The target is Cas2, a CRISPR-associated endoribonuclease from Bacillota: MYIILTYDVHRKRVAKVLKTCRKYLVHVQKSVFEGHITPAKLSSLQRELAKIIESQTDSVQIYQLESPKYTRKIQIGIVESNEFIL

The starting design is an 84-residue minibinder: MSEEELAGLSRLEAIVVGDRFLKQAFEAYFKVKDPELKRAIKQAIYNVVSYLAKVRRGRYESENRQIYVKHVSELQALIEEARQ

This is the structural model for those sequences.
């Protein structure tokens, strides 16, 4: 699958998040990574990030680009209510 | 949406609207064959996904709202170009 990952995390955690993402994905610009990843490796990345981030303050978003019809979003840290669909 | 309409959104509305345009932009990105337009769409996607992460953290004061409007407006314009 192909993903775009973005984050906004506290500066004391940024280096570790960046280092972790670099193990799986290509760094394309500040706070943005992308690349092909297997489901197993995506799960590993999510678990590693969950250990690093502070869920009350940090935000990680993962957009899965399987096809236009099946674009999915994975959130780690701050999450929105799903009741705001426009 | 006009820039005025985008500027009037609440933080939660801005997130929902931004994600909605991102879904449309992904669809356009898959379909566009012109390499220059395709690259422009991808760069606009990067800008919006990056800034929505900040908005989710609560960064949505006046200056941040203006940057949100700029990025989403640029993305919207590219989606419309791709549909022509």

The site lies mostly on the target's β-strands. Binder helix 2 rests against target Tyr63, Leu65 and Lys73, while helix 3 runs from target Glu34 across Val32 and Thr6 to Asp8. Every structure and binding outcome here is computed rather than measured. Each variant is compared with the best design so far, called the reference.

## Val17 to Ile

The binder carrying Val17 to Ile matches the reference in predicted binding. Neither side chain at this helix 2 position keeps a steady contact with the target, so the extra methyl group apparently has little to offer. Val17 stays.

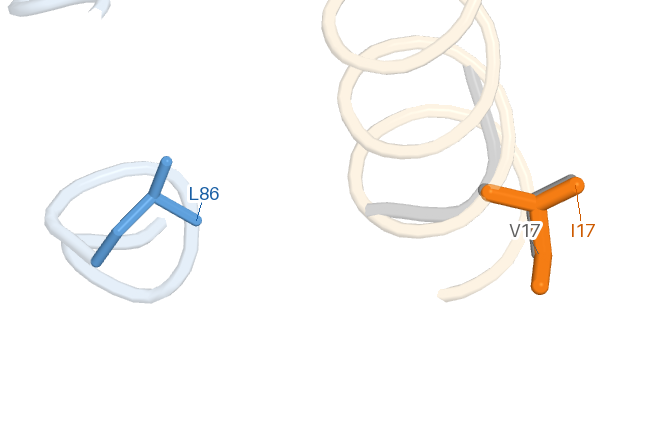
Val17 to Ile, with the old side chain in gray, the new one in orange and target Leu86 in blue. The close-ups each come from a single predicted structure, whose polar contacts are dashed; the description keeps to bonds found in a majority of the models.

## Phe26 to Tyr

The prediction places Phe26 to Tyr below the reference. On helix 2, phenylalanine nestles against target Tyr63, Leu65 and Thr71, whereas tyrosine cannot be placed with confidence. A hydroxyl may be unwelcome in this largely nonpolar patch, though the uncertain pose makes that tentative.

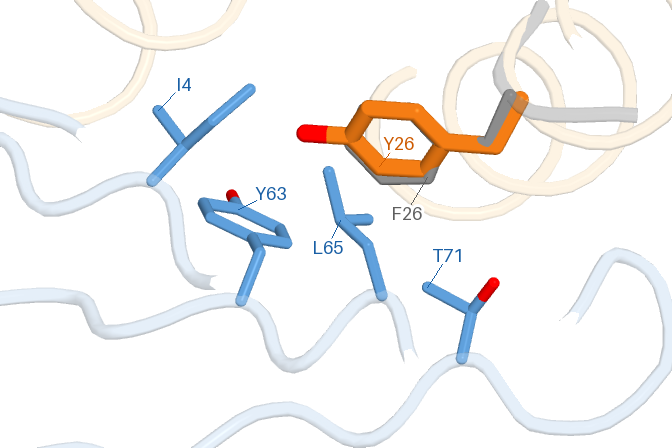
Phe26 to Tyr, with target Ile4, Tyr63, Leu65 and Thr71.

## Ser50 to Glu

The Ser50 to Glu variant is expected to bind more strongly than the reference. Serine, on helix 3, only grazes the target. Glutamate hydrogen-bonds to target Gln29 and lies against Lys30 and Val32, although binder Tyr46 loses its contact with that glutamine. The longer reach probably explains the gain, and Glu50 is carried forward.

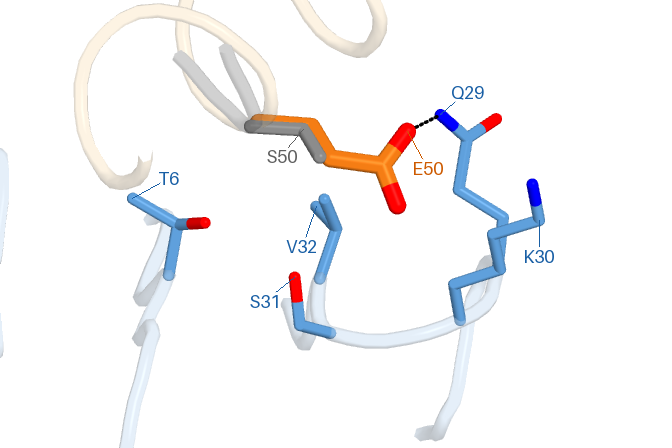
Ser50 to Glu, with target Gln29, Lys30 and Val32.

## Arg59 to Met

Carrying Arg59 to Met, the binder is predicted to attach less firmly. This loop arginine forms a salt bridge with target Asp8, which neutral methionine merely brushes. Binder Lys54 picks up a bridge to the same aspartate, but that seems insufficient, and binder Glu50 and Arg57 both lose some packing.

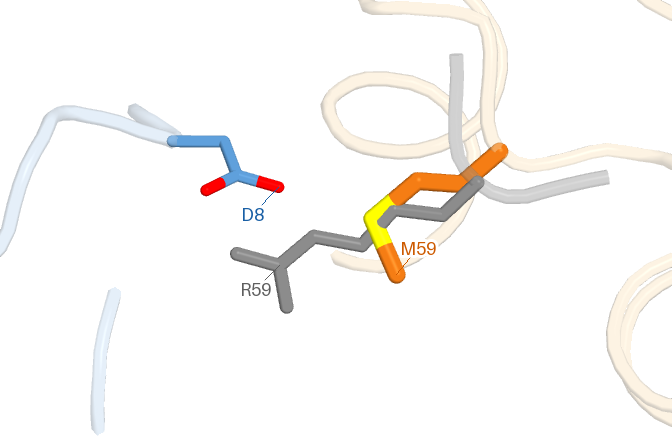
Arg59 to Met, with target Asp8.

## Tyr46 to Phe

In the modelled complex, Tyr46 to Phe enhances affinity. The helix 3 ring gives up its hydrogen bond to target Glu34, keeps its packing against Val28, Val32 and Glu34, and adds target Ile4. This mostly hydrophobic surface seems to prefer a plain ring, though hydrogen bonds also shift elsewhere. Phe46 joins the reference.

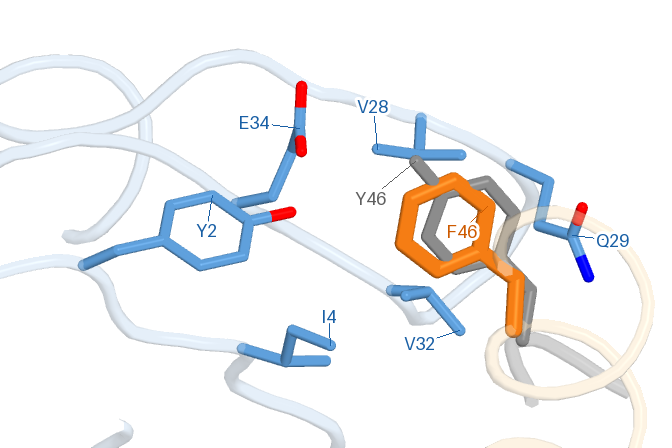
Tyr46 to Phe, with target Ile4, Val28, Val32 and Glu34.

## Leu22 to Lys

According to the prediction, Leu22 to Lys makes the binder worse at holding the target. Both side chains reach from helix 2 to target Tyr63, but with lysine the salt bridge between binder Asp19 and target Lys73 disappears, as does binder Val49's contact with target Val32. A positive charge here plausibly unsettles its neighbours.

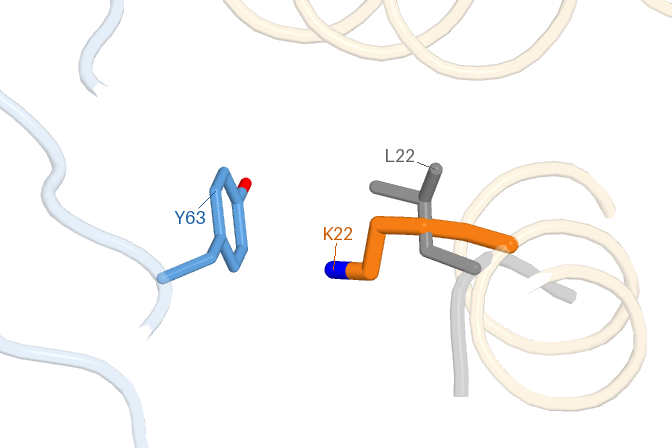
Leu22 to Lys, with target Tyr63.

## Arg59 to Trp

With Arg59 to Trp, the binder underperforms the reference in computed binding. The salt bridge to target Asp8 goes, and the indole finds no lasting contact. Taken with the methionine result, this suggests that the loop position needs charge more than bulk.

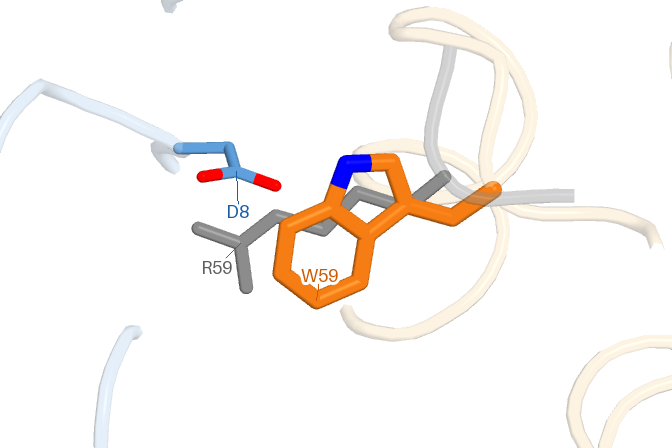
Arg59 to Trp, with target Asp8.

## Lys42 to Asn

The calculation ranks Lys42 to Asn below the reference. Lysine, on helix 3, pairs with target Glu34, while the shorter, neutral asparagine only skims target Tyr2. Binder Glu50 gains hydrogen bonds to target Ser31, but these apparently do not repay the lost salt bridge.

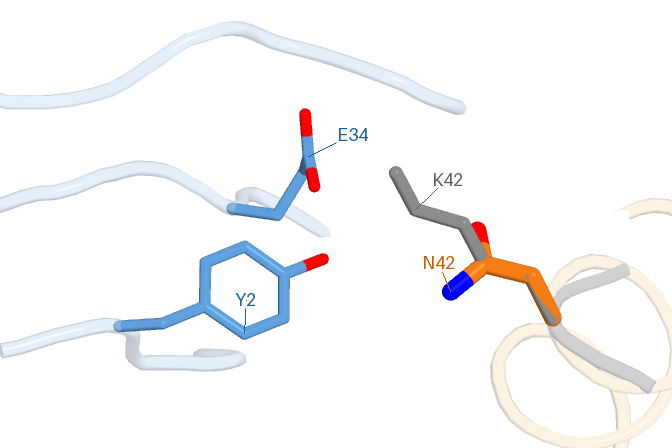
Lys42 to Asn, with target Tyr2 and Glu34.

## Val16 to Arg

The Val16 to Arg variant is expected to bind on par with the reference. Valine, on helix 2, has only a glancing contact with target Phe84, and arginine forms a salt bridge with target Glu83. An ion pair so near the target's terminus may be too exposed or mobile to matter. Val16 stays.

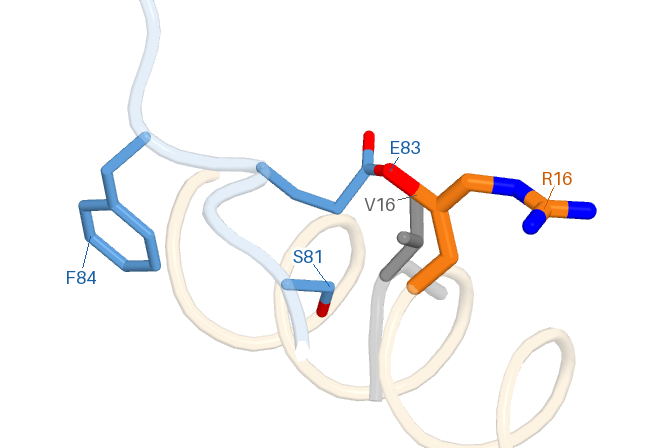
Val16 to Arg, with target Ser81, Glu83 and Phe84.

## Arg57 to Ile

Carrying Arg57 to Ile, the binder is predicted to attach just as firmly. Arginine, late in helix 3, forms a salt bridge with target Asp8 and hydrogen-bonds to the target backbone at Asp8 and Thr57. Isoleucine instead rests against target Asp8, Ser59 and Ile78, so packing seems able to replace the polar contacts. The reference keeps Arg57.

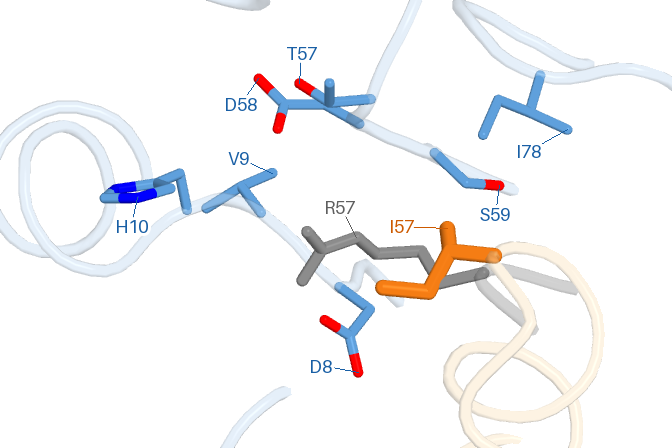
Arg57 to Ile, with target Asp8, Thr57, Ser59 and Ile78.

## Arg56 to Tyr

Arg56 to Tyr raises the computed affinity. On helix 3, arginine hydrogen-bonds to target Gln61 and Tyr63 but sits close to the like charge of target Lys73. Tyrosine hydrogen-bonds to that lysine and lies against target Gln61, Lys73, Gln75 and Val79, and the backbone of binder Val49 gains a hydrogen bond to target Thr6. Both charge relief and packing could contribute. Tyr56 is carried forward.

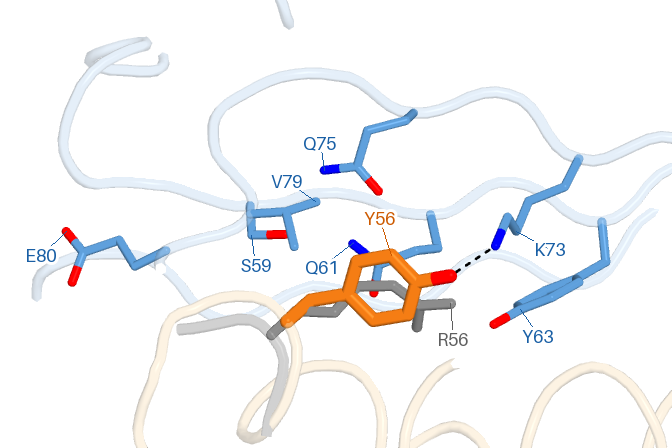
Arg56 to Tyr, with target Gln61, Tyr63, Lys73, Gln75 and Val79.

## Ile45 to Phe

By the prediction, Ile45 to Phe leaves the binder no better or worse at holding the target. The ring extends from helix 3 to target Ile4, which isoleucine scarcely reaches. Meanwhile helix 2 gains contacts around target Pro68 and loses others, including binder Phe26 against target Tyr63, so the effects may cancel. Ile45 stays.

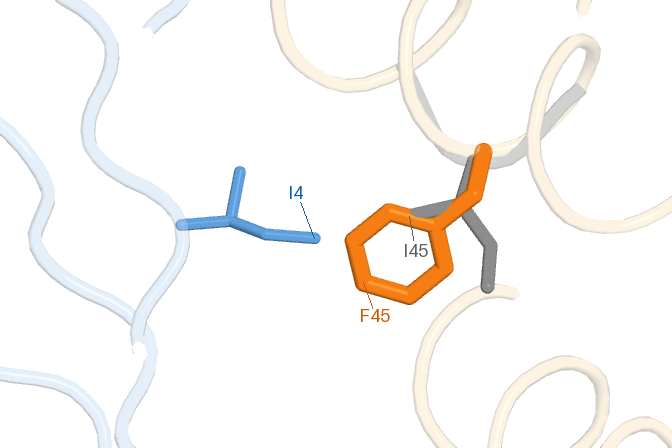
Ile45 to Phe, with target Ile4.

## Asp19 to Trp

The binder carrying Asp19 to Trp equals the reference in modelled binding. Aspartate, on helix 2, forms a salt bridge with target Lys73, whereas tryptophan spreads over target Tyr63, Thr71 and Lys73. This looks like an even trade of charge pairing for buried surface, and Asp19 is retained.

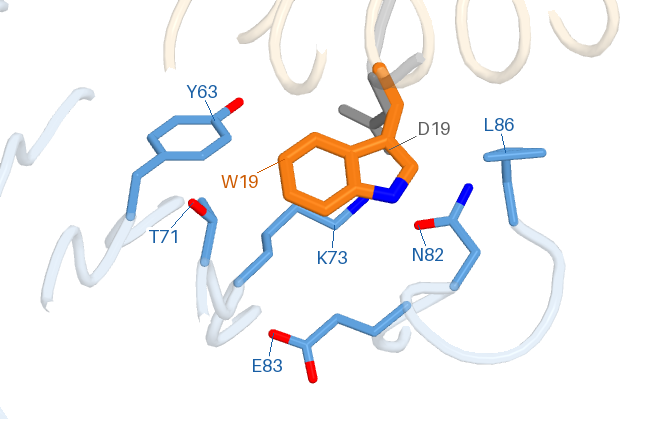
Asp19 to Trp, with target Tyr63, Thr71 and Lys73.

## Val49 to Trp

The prediction puts Val49 to Trp far below the reference. Valine, in the middle of helix 3, fits against target Thr6, Val32 and Tyr63. Tryptophan adds target Ile4 and Leu5 but leaves Val32, and binder Asp19, Leu22 and Phe30 all lose packing. The indole probably props helix 2 away from the strands.

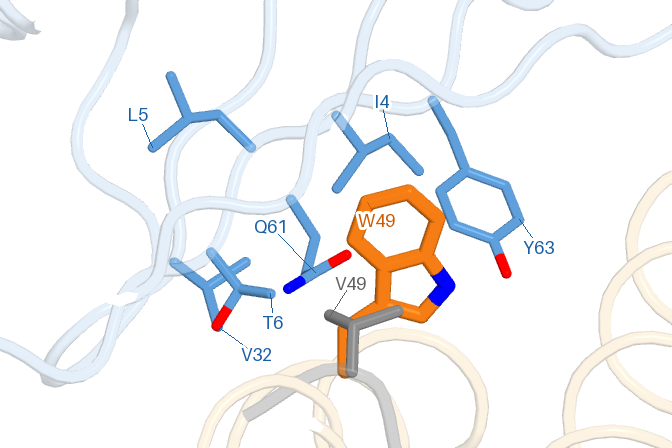
Val49 to Trp, with target Ile4, Leu5, Thr6, Val32 and Tyr63.

## Tyr56 to Val

The Tyr56 to Val variant is expected to bind about as well as the reference. Valine gives up the hydrogen bond to target Lys73 and touches target Ser59, Gln61 and Ile78, while binder Arg11 gains a salt bridge to target Glu80. The ring thus seems dispensable, and the earlier gain may owe more to removing arginine's charge. Tyr56 stays.

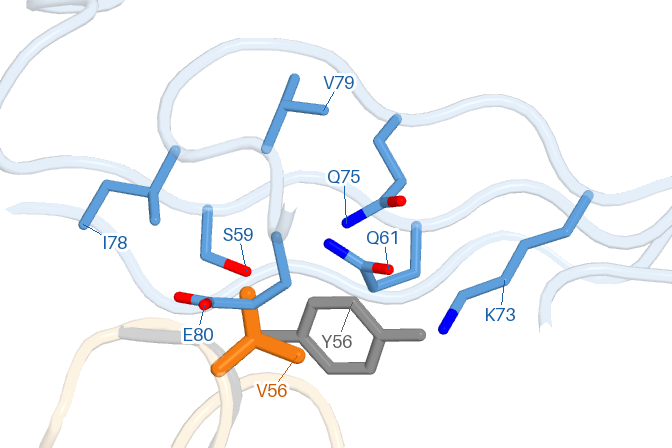
Tyr56 to Val, with target Ser59, Gln61, Lys73 and Ile78.

## Val49 to Tyr

Carrying Val49 to Tyr, the binder is predicted to attach far less firmly. Tyrosine meets target Ile4 and Tyr63 but loses valine's packing against Thr6 and Val32. Binder Asp19 parts from target Lys73, and binder Leu22 from target Tyr63. As with tryptophan, the likely trouble is too much bulk.

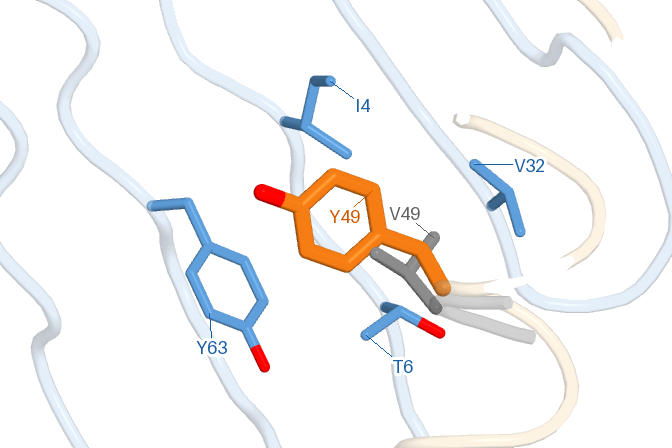
Val49 to Tyr, with target Ile4, Thr6, Val32 and Tyr63.

## The design and its target

The best design combines Tyr46 to Phe, Ser50 to Glu and Arg56 to Tyr. Its predicted binding is far better than that of the start, and its interface is modelled with confidence.

Its sequence is: MSEEELAGLSRLEAIVVGDRFLKQAFEAYFKVKDPELKRAIKQAIFNVVEYLAKVYRGRYESENRQIYVKHVSELQALIEEARQ

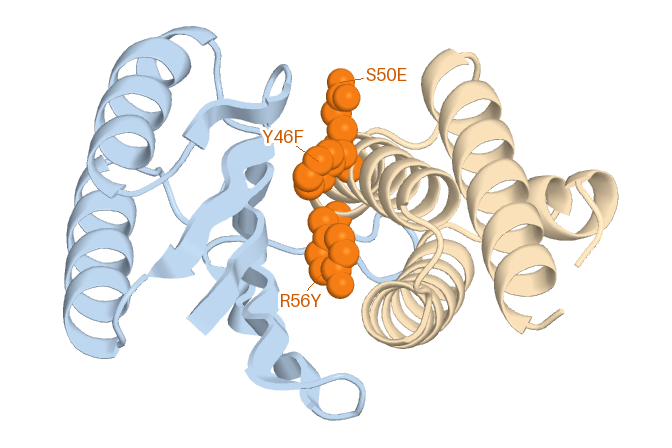
The final complex, with the target in pale blue, the binder in pale orange and the side chains that differ from the start as orange spheres.

The predictions favor a closely fitted hydrophobic centre on the binder: a compact valine at 49, leucine at 22, and phenylalanine rather than tyrosine at 26 and 46. Together these cover target Ile4, Val32, Tyr63 and Leu65. Around that centre they favor long polar side chains that reach a partner, with binder Lys42 meeting target Glu34, binder Glu50 meeting target Gln29, and binder Arg59 meeting target Asp8.

Binder position 56 does better uncharged, as either tyrosine or valine, while 19 and 57 can exchange salt bridges for packing. Added contacts at 16 and 45 bring no clear gain. The predictions argue against positive charge at 22 or 56, against losing the salt bridges at 42 and 59, and most strongly against a large aromatic side chain at 49.